User: The target is 5-hydroxyisourate hydrolase from Paenibacillaceae, with this sequence: MSGRLTTHVLDLSRGIPATGLTLQLWKLTDGISKLLCEEVTNNDGRLNAPLLEGREMEAGCYELLFMVGDYYRRADAKASADTQREMSFFLEQIPIRFHIESSMQHYHVPLLVAPGGYSTYRGS

The starting design is a 64-residue minibinder: SSRKEELDALFEVLIELLKNAGKKSAFEAVANFMKGDETMKKAFLEYAKKNPSKYVERIVRYLQ

Co-folded model of the target and the binder:
């Protein structure tokens, strides 16, 4: 049975799953980066389908890129019309590079994020 | 280093992020996050026994 690649994003500053956060999956081969997909988190801060599964599940070097700045700006805009939309954030994009060593294993790569820091780990 | 040592380091960073966020609902959200990963939940409960604090206990309470 093939493994899967999944993620889950938690917005620590609001204490909720990060809904509507854009992320990209890249594969890195011999110094070349290839965009595999771009996805948006659902109401649970997850994706509706795994990032990789079945035949797409291949060993290699990958990078998840989380567009947290755009997420924060979008959330602030809904809160107030007077909010400064051009504000830059300490963390604008969060890259997480990792290896998939076995196409048969499950890889869960979550993001726990606040404006001043983040954490990731290999889940089970 | 062992997986347990890695997870303990992760939990220390996580608690610091939660303290700095200053939002009560973040602790419940983290606990719900852990409920979806039984290995992570078990590791955190072990960490909590060794590292008691009001912040850690709040997460434990939501884990039931």
């Amino acid at each position: 049975m093939s493994g899967r690649l999944t993620t889950h994003v938690l917005d620590l500053s609001r204490g909720i799953p990060a809904t509507g956060l854009t992320l990209q999956l890249w594969k890195l081969t011999d110094g070349i980066s290839k965009l595999l997909c771009e996805e948006v988190t659902n109401n649970d801060g997850r994706l509706n389908a795994p990032l990789l599964e079945g035949r797409e599940m291949e060993a290699g070097c990958y990078e998840l890129l989380f567009m947290v700045g755009d997420y924060y700006r979008r959330a602030d805009a809904k809160a107030s019309a007077d909010t400064q939309r051009e504000m830059s954030f300490f963390l604008e994009q969060i890259p997480i590079r990792f290896h998939i060593e076995s196409s048969m294993q499950h890889y869960h790569v979550p993001l726990l994020v606040a404006p001043g820091g983040y954490s990731t780990y290999r889940g089970s | 280093s062992s997986r347990k040592e890695e997870l303990d380091a992760l939990f220390e960073v996580l608690i610091e992020l939660l303290k700095n966020a200053g939002k009560k609902s973040a602790f419940e959200a983290v606990a719900n996050f852990m409920k979806g990963d039984e290995t992570m939940k078990k590791a955190f409960l072990e960490y909590a026994k060794k590292n008691p604090s009001k912040y850690v206990e709040r997460i434990v309470r939501y884990l039931q």

What is the site like?

Expert: It combines strands and loops. One part runs from target H8 to G15, another includes target P110 and L112, and a third spans target G117 to S124. All structures and binding effects here are model predictions, so experiments might show something different. I mark the target's residues with "target"; all others are the binder's.

User: The starting design is our reference until a candidate beats it. Should M40F, in helix 3, be avoided?

Expert: M40 has no contacts to go on, because the starting design has no reliable placement on the target. The mutation need not be avoided, as predicted binding is about the same. Placement stays uncertain with phenylalanine, and the reference is unchanged.

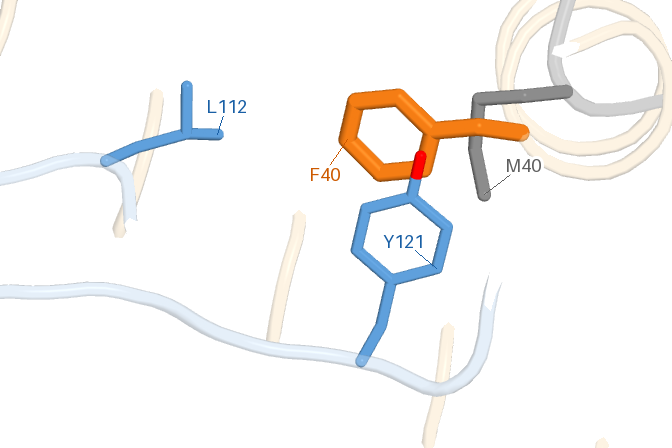
M40F is shown with the old side chain in gray, the new one in orange, and target L112 and Y121 in blue. Each close-up shows one of several predicted models, with close polar atoms joined by dashes; a bond that most other predictions lack is treated as absent in the text.

User: What verdict describes binding after L10S+L17G+D37N?

Expert: L10 and L17 lie in helix 1 and D37 in a loop, all without dependable contacts. The predicted verdict is "decline". This candidate cannot be placed reliably either, so contacts offer no explanation. Serine and glycine may destabilize the helix, but the three mutations cannot be judged separately.

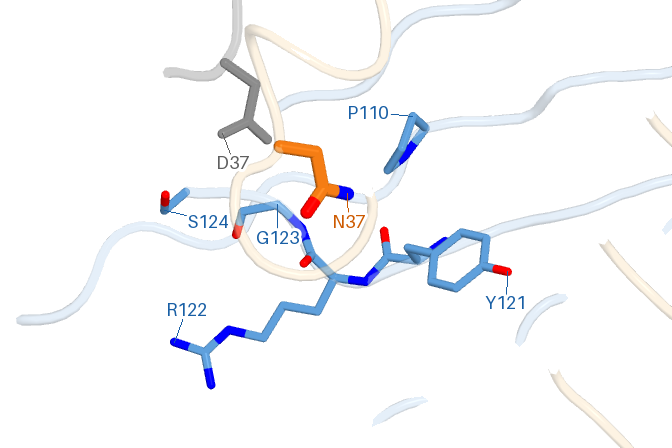
D37N is shown with target P110 and Y121 through S124.

User: If we swap in L10A alone, does the binder hold on any differently?

Expert: L10, in helix 1, still has no assignable partner. With alanine, the binder is predicted to hold on better, and this becomes the reference. It now adopts a defined pose in which the backbone of A10 hydrogen bonds to target S119. A small side chain probably lets the helix come close. Serine is small too, but it favors helices less and came with two other mutations.

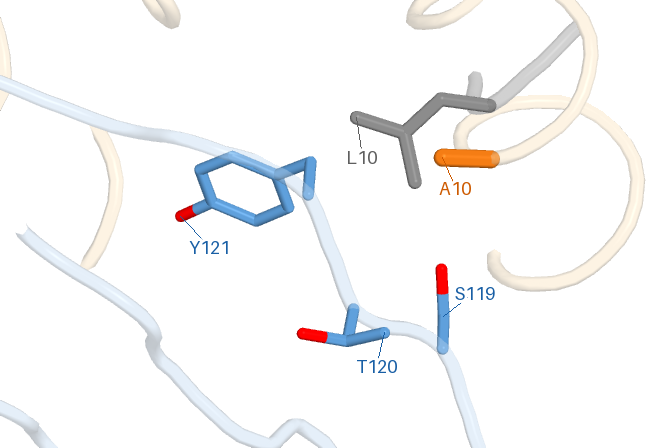
L10A is shown beside target S119, T120 and Y121.

User: Should L7Y+M40F go into the affinity-maturation round?

Expert: L7 in helix 1 and M40 in helix 3 both rest against target Y121. Yes, the pair seems to boost predicted binding, and both mutations are carried forward. The two rings keep that packing, and Y7 hydrogen bonds to the backbone of target R122 while R3 loses its own bond there. A10 also gains contact with target Y121, and V13 with target S119. Tyrosine's ability to both pack and donate a hydrogen bond plausibly helps, but M40F was neutral only in a different background, so neither gets sole credit.

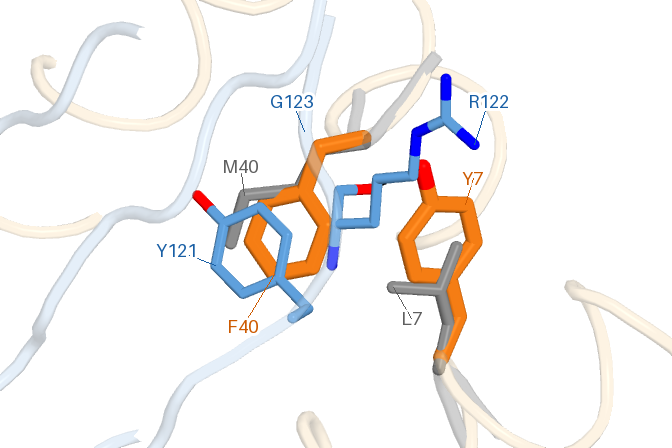
L7Y+M40F is shown with target Y121, R122 and G123.

User: Does V30F cost us anything in binding?

Expert: V30, in helix 2, only grazes target L10 and L12. Yes, the predicted cost is large. F30 reaches target L112, and L14 gains contact with target S119 and Y121. However, Y7 and A10 stop packing against target Y121, and A10 loses its bond to target S119. The bulky ring seems to shift helix 1 out of position.

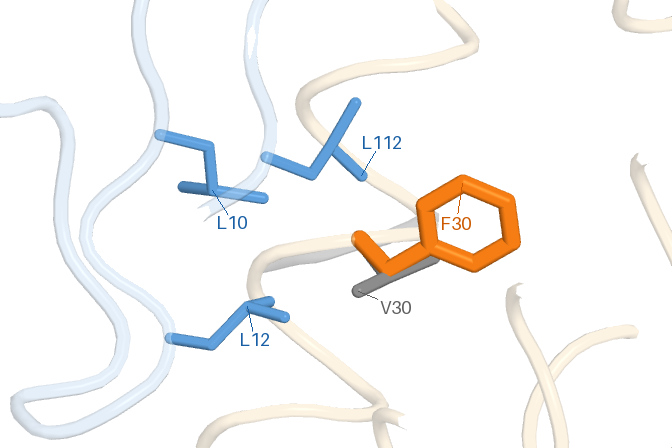
V30F is shown among target L10, L12 and L112.

User: Up, down, or flat: binding after V30F+F40Y?

Expert: In the reference, V30 skims target L10 and L12, while F40 lies against target Y121. Predicted binding is far down, with no trustworthy pose left. V30F is already damaging alone, so this says little about tyrosine at position 40.

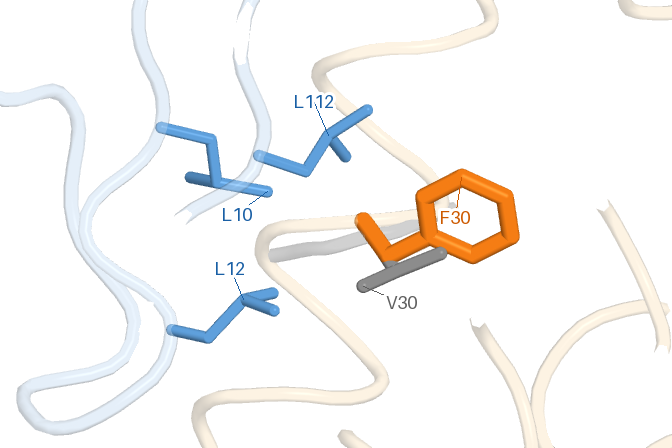
The V30F mutation of this pair is shown with target L10, L12 and L112.

User: Should V13H be avoided?

Expert: V13, in helix 1, sits against target S119. Yes, modelled binding drops sharply. Histidine keeps that contact and adds a hydrogen bond to the backbone of target Y118, so the contacts don't explain the loss. Partly burying a larger, polar ring may cost more than the bond returns.

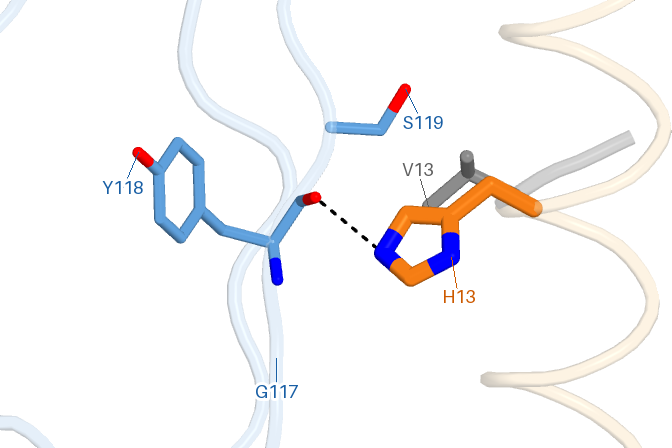
V13H is shown next to target G117, Y118 and S119.

User: Give me a one-word verdict on R3E+L17I+A29G.

Expert: R3, in a loop, touches target R122, bringing two positive charges together. L17 in helix 1 contacts target L12, G117 and Y118, and A29 in helix 2 meets target L10 and G15. The prediction is "improvement", and all three join the reference.

E3 has no stable target contact, I17 keeps leucine's partners, and G29 only brushes alanine's. S25 gains a hydrogen bond to the backbone of target R14, while V13 leaves target S119. Relief of charge repulsion and extra room for helix 2 are both plausible causes, though neither is isolated.

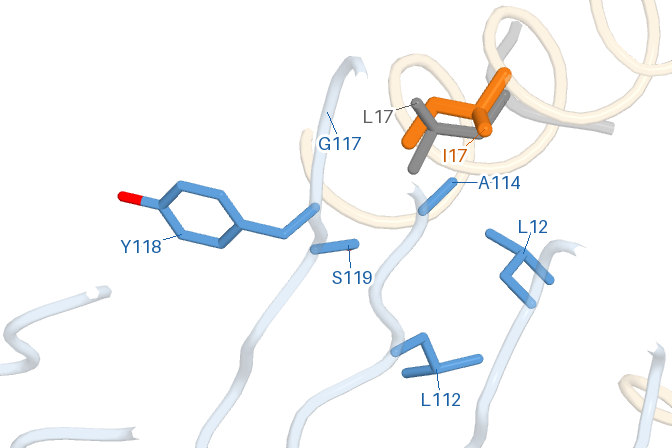
L17I is shown with nearby target residues, including L12, G117 and Y118.

User: With A26S swapped in, does the binder's hold change?

Expert: A26, in helix 2, makes only faint contact with target L12 and G15. Yes, the computed hold is better, and A26S is kept. Serine hydrogen bonds to the backbone of target L12 and S13, although T39 loses a bond to target S124. A small hydroxyl appears well suited to satisfying this loop's backbone without crowding it.

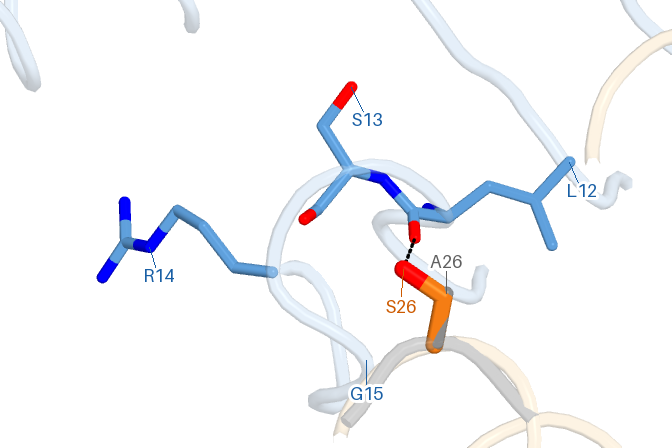
A26S is shown against target L12, S13, R14 and G15.

User: Does S2P belong in the affinity-maturation round?

Expert: S2, in the loop at the binder's start, has no lasting contact with the target. The mutation is optional, since predicted binding seems unaffected. Proline touches target R122, but this peripheral contact apparently adds little. The reference keeps S2.

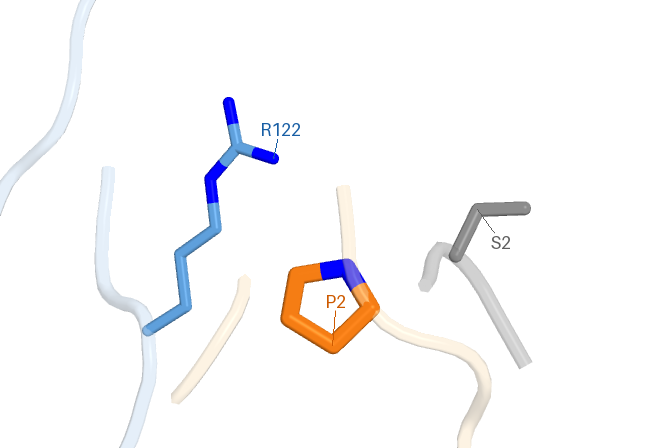
S2P is shown near target R122.

User: Is there any binding cost to A10V+S25R?

Expert: A10 packs against target Y121 and bonds through its backbone to target S119, while S25, in helix 2, bonds to the backbone of target R14. Yes, predicted binding weakens. Both hydrogen bonds disappear: V10 retains only the packing, and R25 hardly reaches target R14 and G15. This fits a need for small residues at both positions, though either mutation could be responsible.

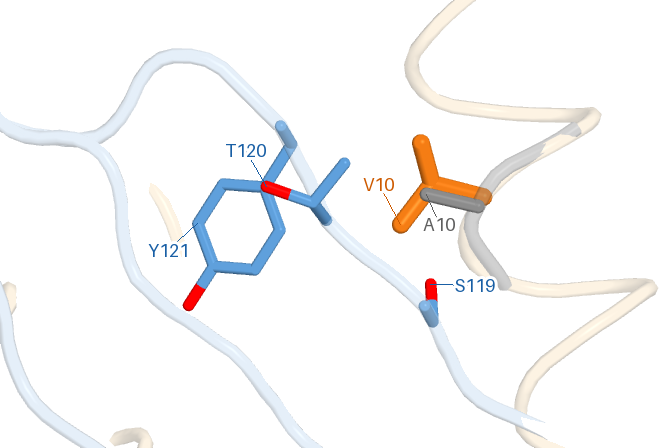
A10V is shown with target S119, T120 and Y121.

User: Is binding up, down, or flat after Y7D+S26W?

Expert: Y7 lies against target Y121 and bonds to the backbone of target R122; S26 bonds to the backbone of target L12 and S13. Binding is predicted to go steeply down, and the binder has no reliable placement. Aspartate probably cannot match tyrosine's reach or packing, and tryptophan may be too large for serine's niche, but their effects are not separated.

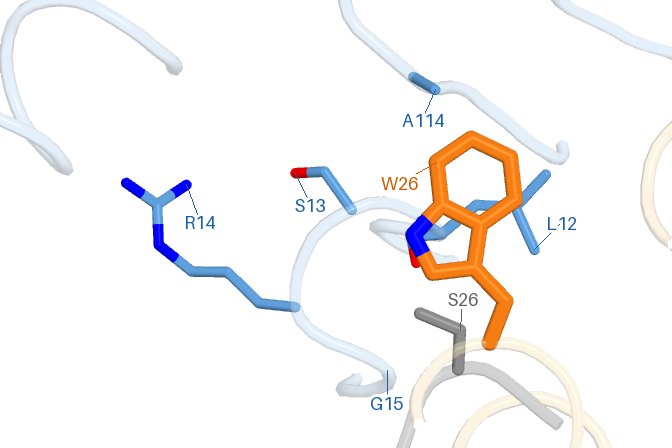
S26W is shown with target L12 through G15 and A114.

User: Should we steer clear of Y7E+L14M?

Expert: Y7 engages target Y121 and R122, and L14, further along helix 1, nestles against target L12 and L112. Yes, expected binding falls greatly. E7 makes no persistent contact, M14 scarcely meets the two leucines, and A10 loses its packing with target Y121, although T39 regains its bond to target S124. Lost hydrophobic packing at one or both mutated positions is the likely cause. Glutamate forms no steady salt bridge with target R122 to compensate.

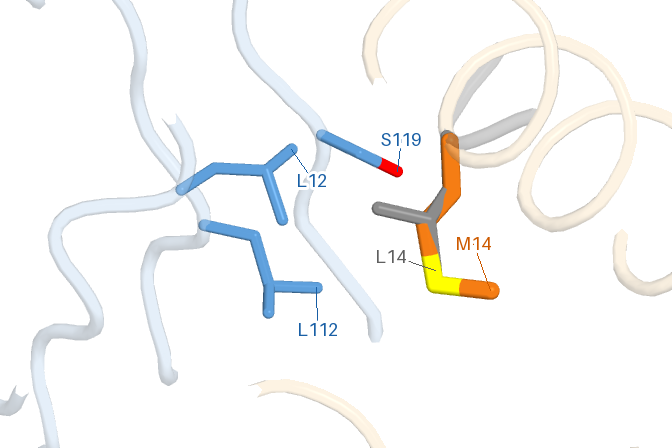
L14M is shown beside target L12, L112 and S119.

User: Which verdict sums up the effect of T39D?

Expert: T39, in helix 3, lightly brushes target S124. For the predicted effect, the word is "none". Aspartate packs against target S124 and hydrogen bonds to it, and F33 gains contact with target Y121. The cost of drawing water away from a charged group may offset these additions. The reference keeps T39.

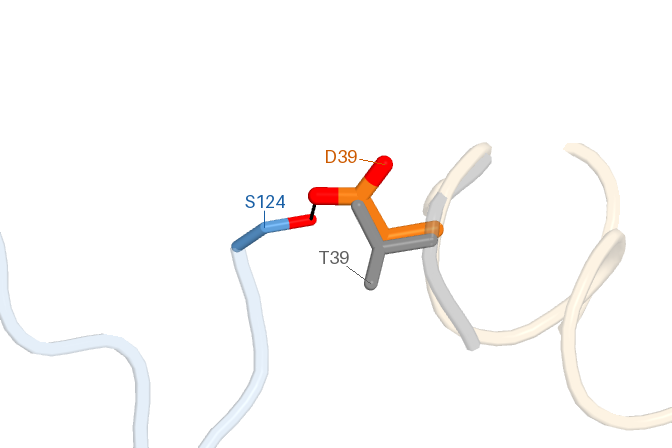
T39D is shown with target S124.

User: If we swap in G29Q, does the binder grip any differently?

Expert: G29, in helix 2, is just within reach of target L10 and G15. Yes, the binder is predicted to lose much of its grip. Glutamine packs against both, and K23 meets target R14, but A10 comes away from target Y121. A long side chain here may act as a wedge, which would also fit the earlier gain when glycine replaced alanine alongside other mutations.

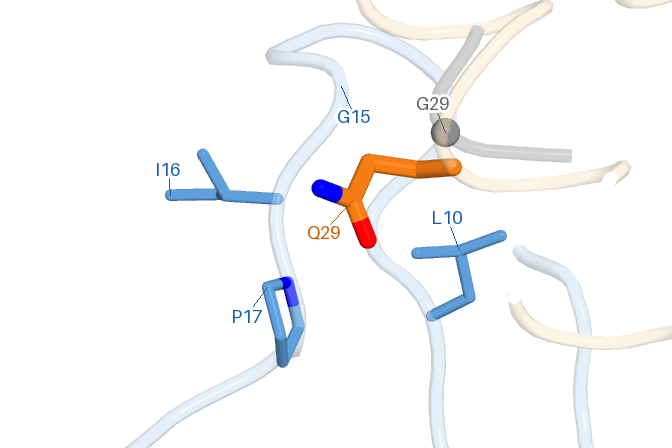
G29Q is shown with target L10, G15, I16 and P17.

User: Should D37V+F40W go forward into affinity maturation?

Expert: The loop residue D37 sits against target G123 and S124, with hydrogen bonds to the latter's backbone and side chain. F40 leans on target Y121. No, the pair seems to undermine predicted binding severely, and no dependable pose remains. Valine cannot make aspartate's side-chain bonds, and tryptophan may crowd the site; either could account for the loss.

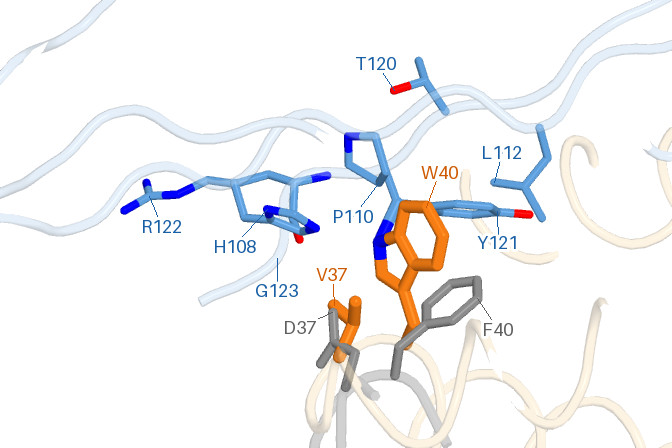
D37V+F40W is shown with target residues including P110, Y121 and G123.

User: And after S26N+F40V: up, down, or flat?

Expert: S26 bonds to the backbone of both target L12 and S13, and F40 contacts target Y121. Computed binding is far down. N26 keeps only the bond to target L12, and S25 loses its bond to target R14. V40 still touches target Y121, but has less surface to offer. A poorer fit to the loop, thinner packing, or both may be responsible.

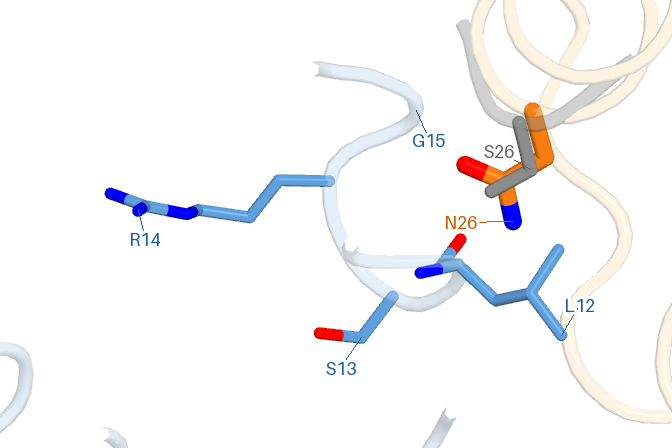
S26N is shown beside target L12, S13, R14 and G15.

User: Which design comes out best overall?

Expert: It is the reference carrying R3E+L7Y+L10A+L17I+A26S+A29G+M40F. It is predicted to bind far better than the start, with a confidently modelled interface. Its sequence is: SSEKEEYDAAFEVLIEILKNAGKKSSFEGVANFMKGDETFKKAFLEYAKKNPSKYVERIVRYLQ

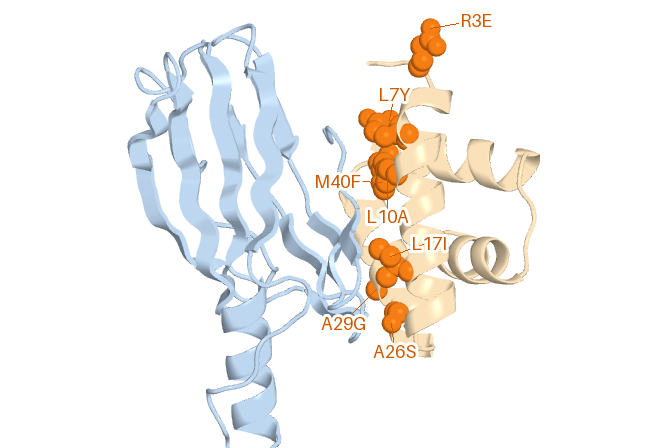
The whole complex is shown with the target in pale blue, the binder in pale orange, and side chains that differ from the start as orange spheres.

User: What does this target want from a binder?

Expert: The predictions favor aromatic Y7 and F40 around target Y121, with Y7 also bonding to the backbone of target R122. They favor alanine at position 10, whose backbone bonds to target S119. Hydrophobic L14 and I17 cover target L12 and its surroundings, while F33, never varied, spans target H8, V9, L10, P110 and L112.

At the target's loops, they favor short polar side chains: S25 and S26 for the backbone of target L12 to R14, and D37 for target S124. L10A and A26S have the clearest support, since each improves predicted binding alone.

They disfavor phenylalanine at position 30, glutamine at 29 and histidine at 13, even though each adds contacts. Combined mutations also caution against enlarging positions 10, 25 and 26, or making position 7 acidic. Overall, the predictions favor keeping the hydrophobic packing intact and using small side chains where the helices run closest to the target.